Mutating a minibinder against a CENP-V/GFA domain protein

The target is a CENP-V/GFA domain-containing protein from Paracoccaceae.

Target sequence: MTADRTGHCLCGGVQIAVATVSHEIGACHCEMCRRWTGSAFVTMMVPEAAMTVTGAEHVKAYASSAWAERCFCGSCGSTLWYRLTGPGMPRDYYMAAGLLDDLSGIRLAHEIYIDRKPDAWSFAGPTHQMTEAEFLATLPASPEE

Starting binder: NEEFERLLSRYRRYRRLRRRLVEMLRNAFGSEEAAAAIIARIERADRKMRELMREMRRVLRSN

This is the structural model for those sequences.
């Protein structure tokens, strides 16, 4: 498997190689992502099998809930990725898109929790935007009732 | 036998829902709040599937 893209944290101690990715990335405007990153969490979802991490000894994890962790470089503080940790959950990386060395051909396509974004900033469009209520409405109906 | 088939049909529908919800975790775009909402739905589906399995076992034992 050959890497399509590479990246690293600010100090270079954590290095990533991504084998196959969508050309689309997304942003989350929720409060947790805002406090974690300083603005919005602009992220690429990378399947676990498609990501290789070198320098994993530098990675620190903050257990942000019982089923999620937010990882950063312990040396330089760079935001790395968010992952679910609960039993049976997908282990996909939601990596900080800013880690990538080359972002050419990648487009910000989606914004979630747009109702939580402060008026102080906006991404240039167009993007498909969802409020919290709109996202919840996309969840499938129960088979009963 | 008709009762069993009805229960099995309901179980399969919750199983499909669960699969869809797990796939939708990728649509949460790294949002922990969005993931929490989906996880709550997965947990409800799991509970229903366990209830239906218990009922299907009861029906088999009653035969």

All structures and binding changes come from a model's predictions, and none is measured.

1. The L25->R, F29->Q, A36->Y, R41->F variant's predicted affinity decreases. In the starting binder, L25 lies against target L84 and P90, and F29 against target H110 and I112. Polar replacements may suit these largely nonpolar patches poorly, but the variant cannot be placed reliably, so its contacts are unknown. The starting design remains the reference, the best design so far and the base for the next variant.

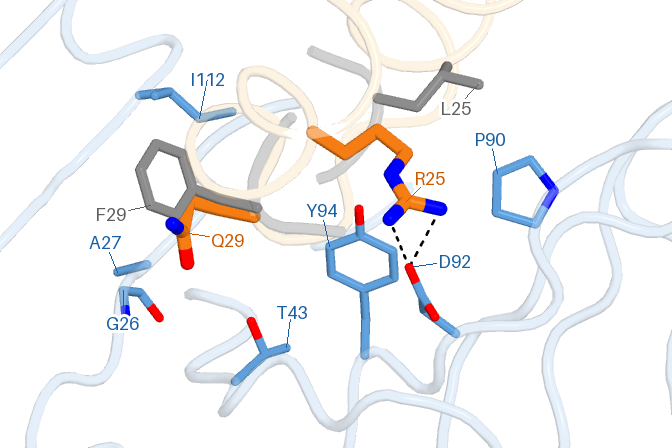
F29->Q and L25->R near target P90, Y94 and I112, with old side chains gray, new ones orange and target residues blue. Here and below, any dashes link polar atoms that lie close in one sampled model; the description keeps to bonds found in a majority of the models.

2. When Y14->W, M24->K and F29->G enter the reference, predicted binding improves. In helix 1, W14 keeps target P143 and E144 but drops a hydrogen bond to S142, while binder K24 gains one to target T138. G29 gives up most of the loop residue's packing, perhaps in exchange for an easier turn. No single mutation can be credited, and all three carry forward.

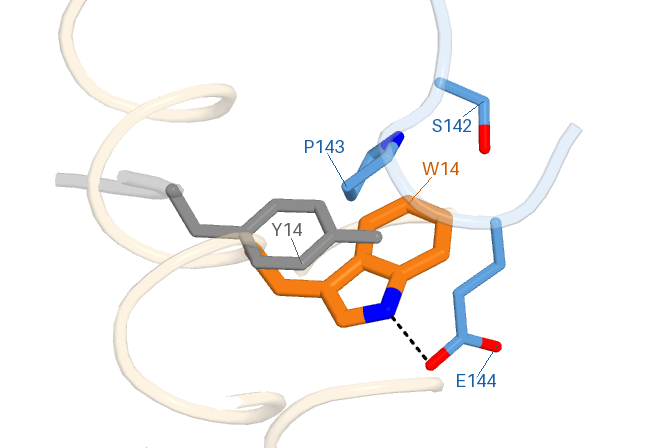
Y14->W beside target S142, P143 and E144.

3. The L21->I, E32->F, R41->K variant underperforms the reference in modelled binding. At the start of helix 2, E32 hydrogen-bonds to target S64 and S65 and pairs with R70. Phenylalanine can do neither and touches only target Y82. Binder I21 and K41 keep their partners, making the lost carboxylate a plausible cause, though not necessarily the only one.

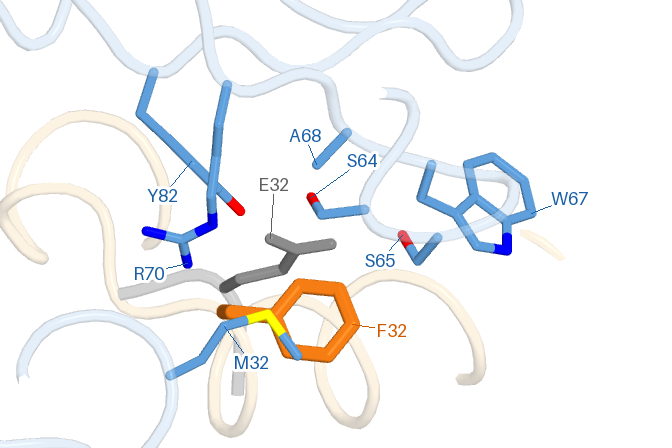
E32->F among target S64, S65, R70 and Y82.

4. With N27->L, G29->Y and R41->K, predicted affinity is about maintained. Binder L27 settles against target F135, Y29 reaches from the loop to target G26, T43, H110 and I112, and K41 stays on target L139. The extra packing brings no evident net benefit, and the reference stands.

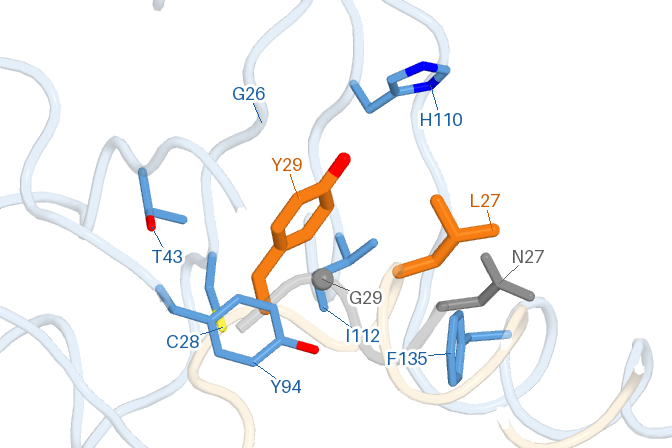
G29->Y and N27->L with target T43, H110, I112 and F135.

5. When E32->D is introduced alone, computed binding holds steady. The shorter acid no longer rests on target W67 and A68, but keeps the hydrogen bonds to S64 and S65 and the salt bridge to R70. This suggests that the carboxylate matters more than side-chain length. The mutation is not kept.

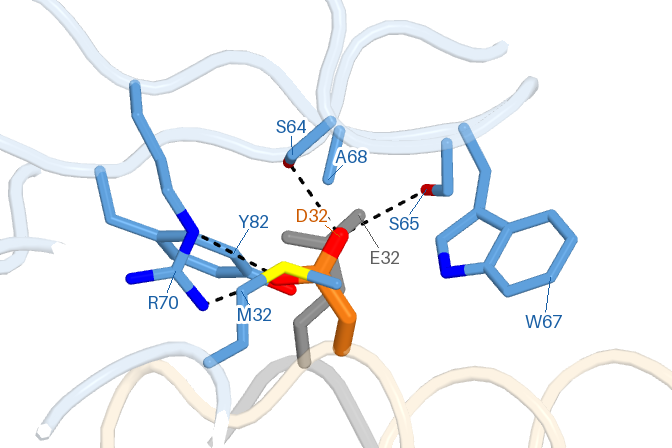
E32->D with target S64, S65, W67, A68 and R70.

6. The R26->V, E32->D, A35->L variant falls below the reference in predicted binding. V26, in helix 1, forfeits a salt bridge to target D92. Binder D32 now touches only target M32, with no polar partners, while L35 lies on target W67. Since aspartate alone preserves the polar contacts, an accompanying mutation probably displaces it.

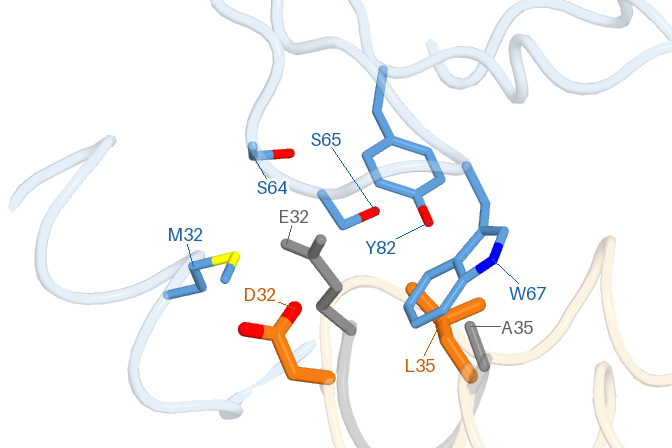
E32->D and A35->L near target M32, S65 and W67, with the old binder laid onto the new pose.

7. The R44->V variant's expected affinity is essentially unchanged. Arginine on helix 2 pairs with the target's terminal E145, whereas valine finds no lasting partner. A salt bridge to a presumably mobile chain end may be worth little. The reference keeps R44.

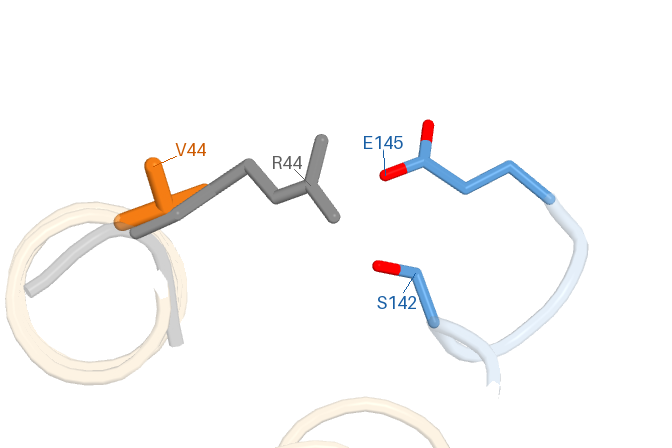
R44->V near target S142 and E145.

8. When L21->I is made alone, predicted binding declines. L21 in helix 1 rests on target P140, and the variant yields no dependable pose. Branching next to the backbone may suit this helical site less well, although I21 does reach target P140 in variant 3. That earlier decline therefore cannot be assigned wholly to E32->F.

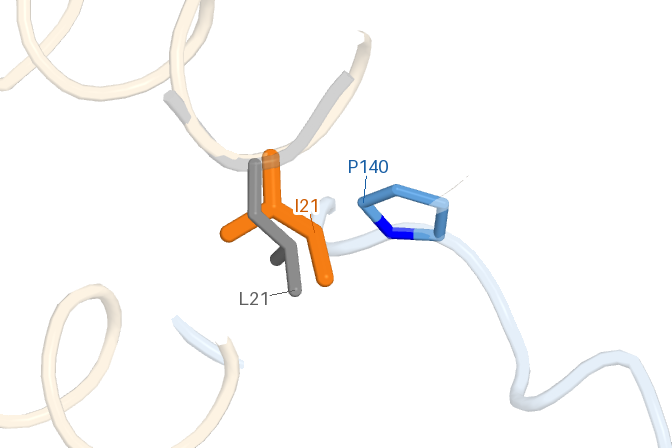
L21->I beside target P140.

9. The R26->P variant outperforms the reference in modelled binding and replaces it. Near the end of helix 1, arginine's salt bridge to target D92, packing against P90 and backbone hydrogen bond to Y94 give way to a glancing contact with Y94. These losses do not explain the gain. Proline may favor a useful backbone shape ahead of the loop.

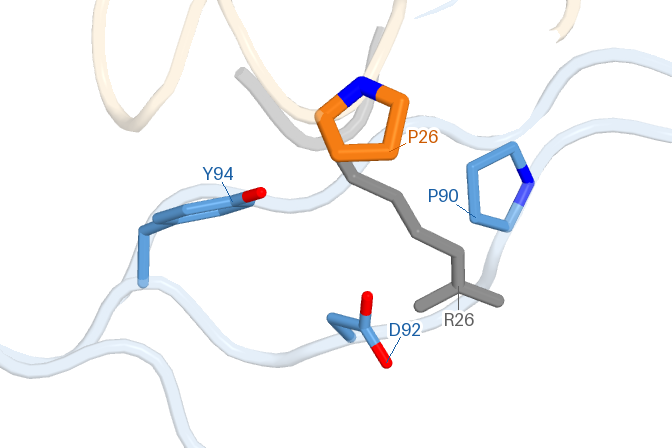
R26->P with target P90, D92 and Y94.

10. The R20->M, L21->F, E32->W, E33->D variant's predicted affinity decreases sharply, and its placement is uncertain. In the reference, binder R20 and L21 both meet target P140, while E32 and E33 pair with target R70 and R116, respectively. Tryptophan removes one acid and aspartate shortens the other, plausibly disturbing both pairings.

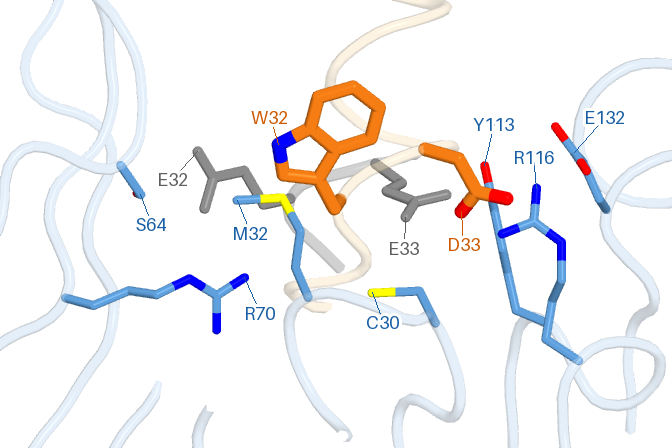
E32->W and E33->D near target R70, Y113 and R116, with the variant laid onto the earlier pose.

11. When R13->L, K24->Y, G30->M and A35->L are introduced, computed binding declines steeply. Packing nevertheless grows: binder Y24 adds target F135, L35 adds target L84, and M30 in the loop lies against target C28, C33, F41, Y82 and Y94. Binder W14 loses its hydrogen bond to target E144. The contacts hardly account for so large a drop, though bulk around the loop may impair the fit.

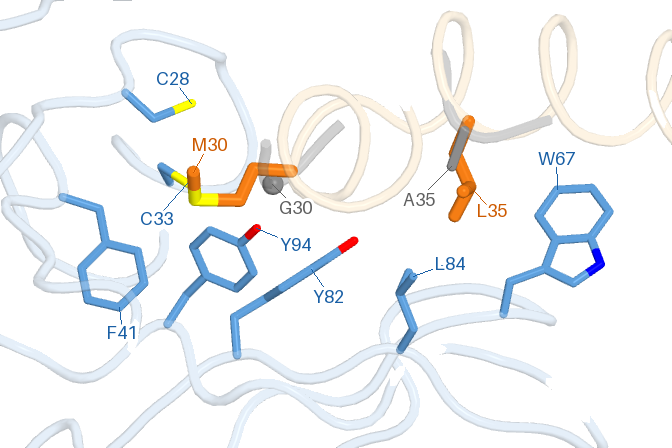
G30->M and A35->L near target F41, W67 and Y82, with the old binder laid onto the new pose.

12. The L25->M, E32->D, A35->Q variant parallels the reference in predicted binding. The binder shifts, and D32 loses the polar network, only grazing target M32. Meanwhile binder M25 nestles against target W67, L84 and M89, and Q35 hydrogen-bonds to target S65. These gains may offset the loss. Nothing carries forward.

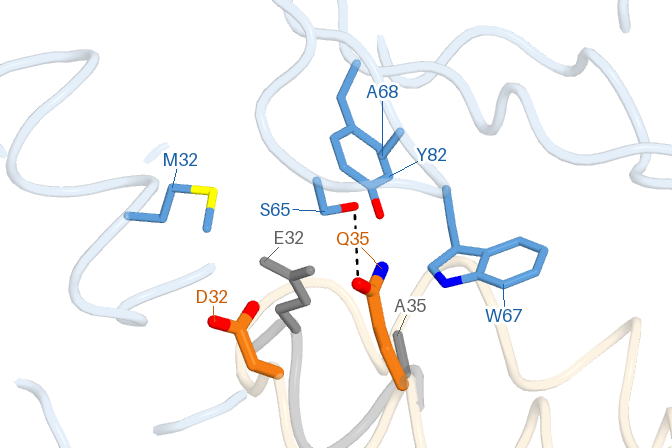
E32->D and A35->Q near target M32, S65 and W67, with the old binder laid onto the new pose.

13. With R13->H, E33->K and I39->S, expected affinity decreases greatly. In helix 2, K33 turns a salt bridge with target R116 into a meeting of positive charges, and the small, polar S39 loses target M89. Binder H13 still touches target P143. Repulsion and reduced hydrophobic packing may both contribute.

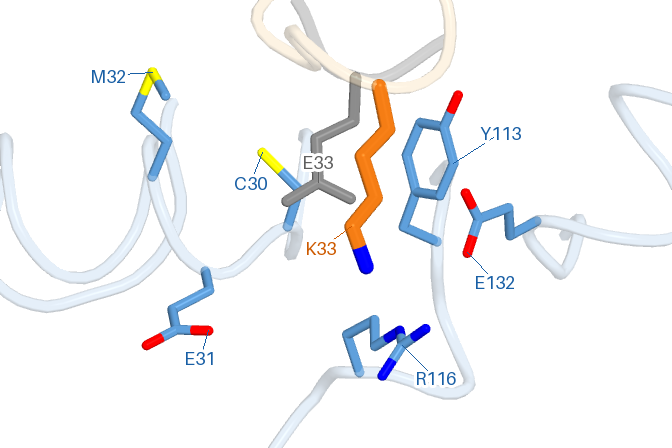
E33->K near target Y113, R116 and E132.

14. When L17->Y, E32->D, A35->Q and E43->R enter the reference, predicted binding improves. The Y17 ring in helix 1 spans target P140 through P143, where leucine met only the two prolines. Binder D32 holds target S64, S65 and R70 and adds a backbone hydrogen bond to W67. Position 35 moves from target W67 to Y82 and L84, and binder R43 has no stable contact. Variant 12 shares D32 and Q35 without a gain, so context appears to matter. All four carry forward.

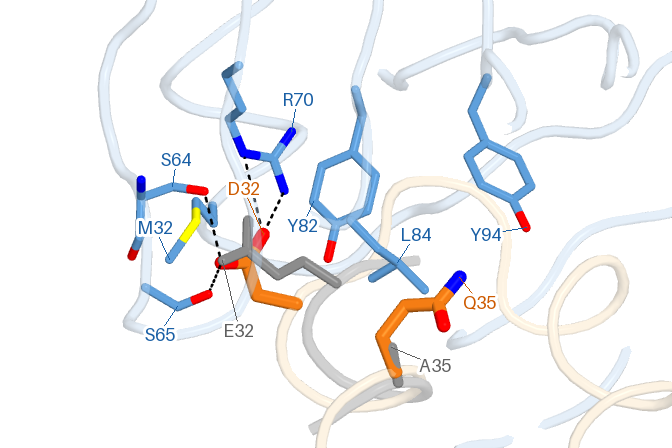
E32->D and A35->Q among target S64, S65, R70, Y82 and L84.

15. The M53->E variant matches the reference in modelled binding. Neither side chain at this helix 2 position makes lasting contact with the target, which likely explains the indifference. Binder W14 regains its hydrogen bond to target E144 without apparent benefit. M53 stays.

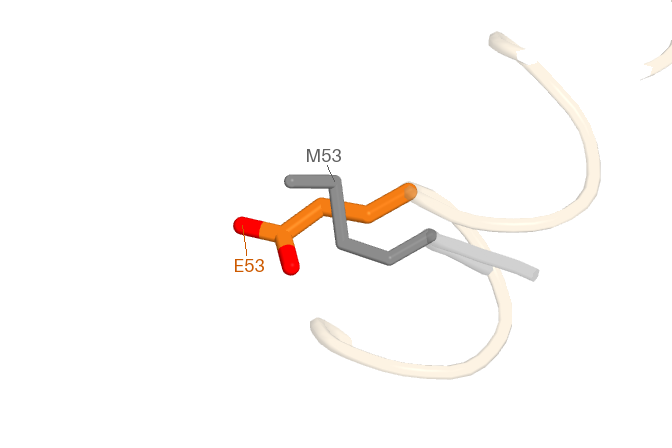
M53->E, with no target residue close enough to draw.

16. The G29->V, D32->M, A34->V variant's predicted affinity drops substantially. Methionine cannot replace the acid's bonds to target S64, S65 and R70. Binder V34 loses alanine's backbone hydrogen bond to target Y113 and lies against E132, F135 and L136. The pose shifts, perhaps because two small residues grow as the polar anchor disappears.

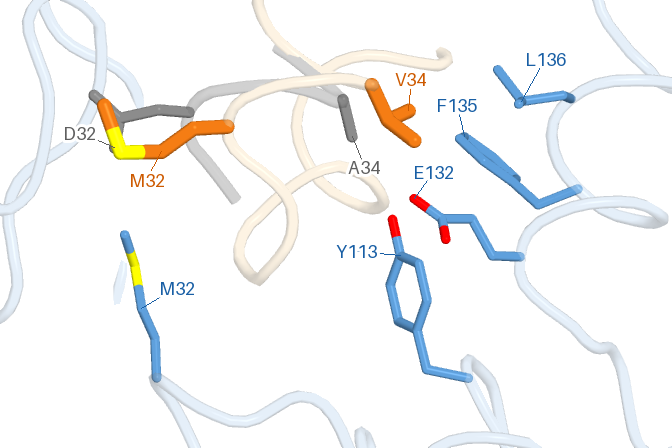
D32->M and A34->V near target M32, Y113 and F135, with the old binder laid onto the new pose.

17. When A36->G is introduced, computed binding improves. Alanine in helix 2 presses against target W67, whereas glycine only brushes it, and binder D32 gains packing against target S64 and S65. Removing the methyl group may let the acid seat more closely. This variant becomes the reference.

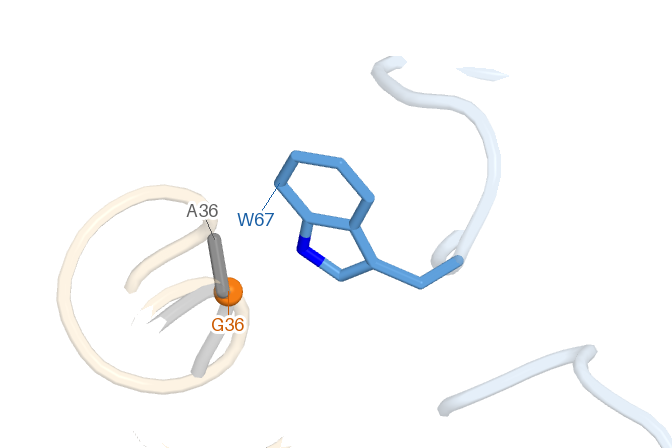
A36->G beside target W67.

18. The D32->Y, Q35->M, G36->T, R43->W variant falls far short of the reference in predicted binding. All four new side chains gather on target W67. Gone are the D32 polar network and two hydrogen bonds the reference now makes, from Q35 to target Y94 and from R43 to the backbone of target P87. Added packing seems a poor substitute for these bonds.

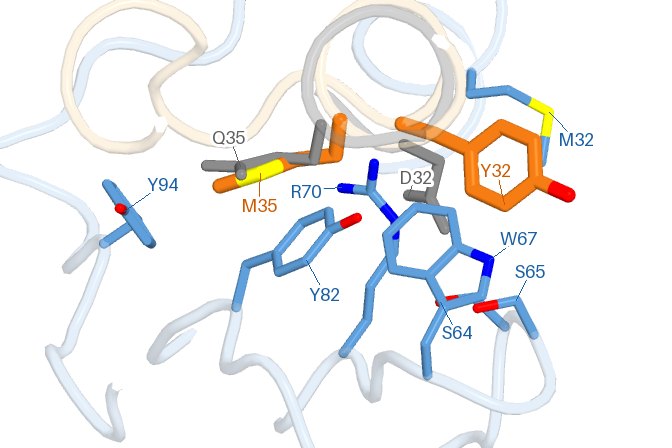
D32->Y and Q35->M with target S64, S65, W67, R70 and Y94.

The best design is variant 17, predicted to bind far better than the start, with a confidently modelled interface. It carries Y14->W, L17->Y, M24->K, R26->P, F29->G, E32->D, A35->Q, A36->G and E43->R.

Final binder: NEEFERLLSRYRRWRRYRRRLVEKLPNAGGSDEAQGAIIARIRRADRKMRELMREMRRVLRSN

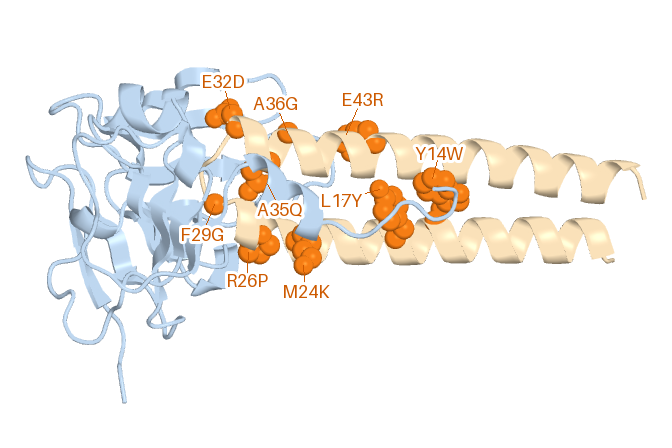
The final complex, with the target pale blue, the binder pale orange and side chains that differ from the start as orange spheres.

The predictions favor acids at the start of binder helix 2: aspartate or glutamate at 32 for target S64, S65 and R70, and glutamate at 33 for target R116. Around them, the best model keeps small residues at 29, 30, 34 and 36, with Q35 bonding to target Y94. Hydrophobic binder I38 covers target F135 and L139, and I39 covers target W67, L84 and M89. On helix 1, aromatic W14 and Y17, with L21 and K24, follow the target's T138 to E144 stretch, while L25 meets target L84 and P90. Only the gains from binder P26 and G36 are isolated by single mutations.

The predictions disfavor isoleucine at binder position 21. From combined mutations, they also argue against removing the acid at 32, reversing the charge at 33, enlarging 30 or 34, and placing leucine or methionine at 35. Extra packing alone is an unreliable guide to better predicted binding.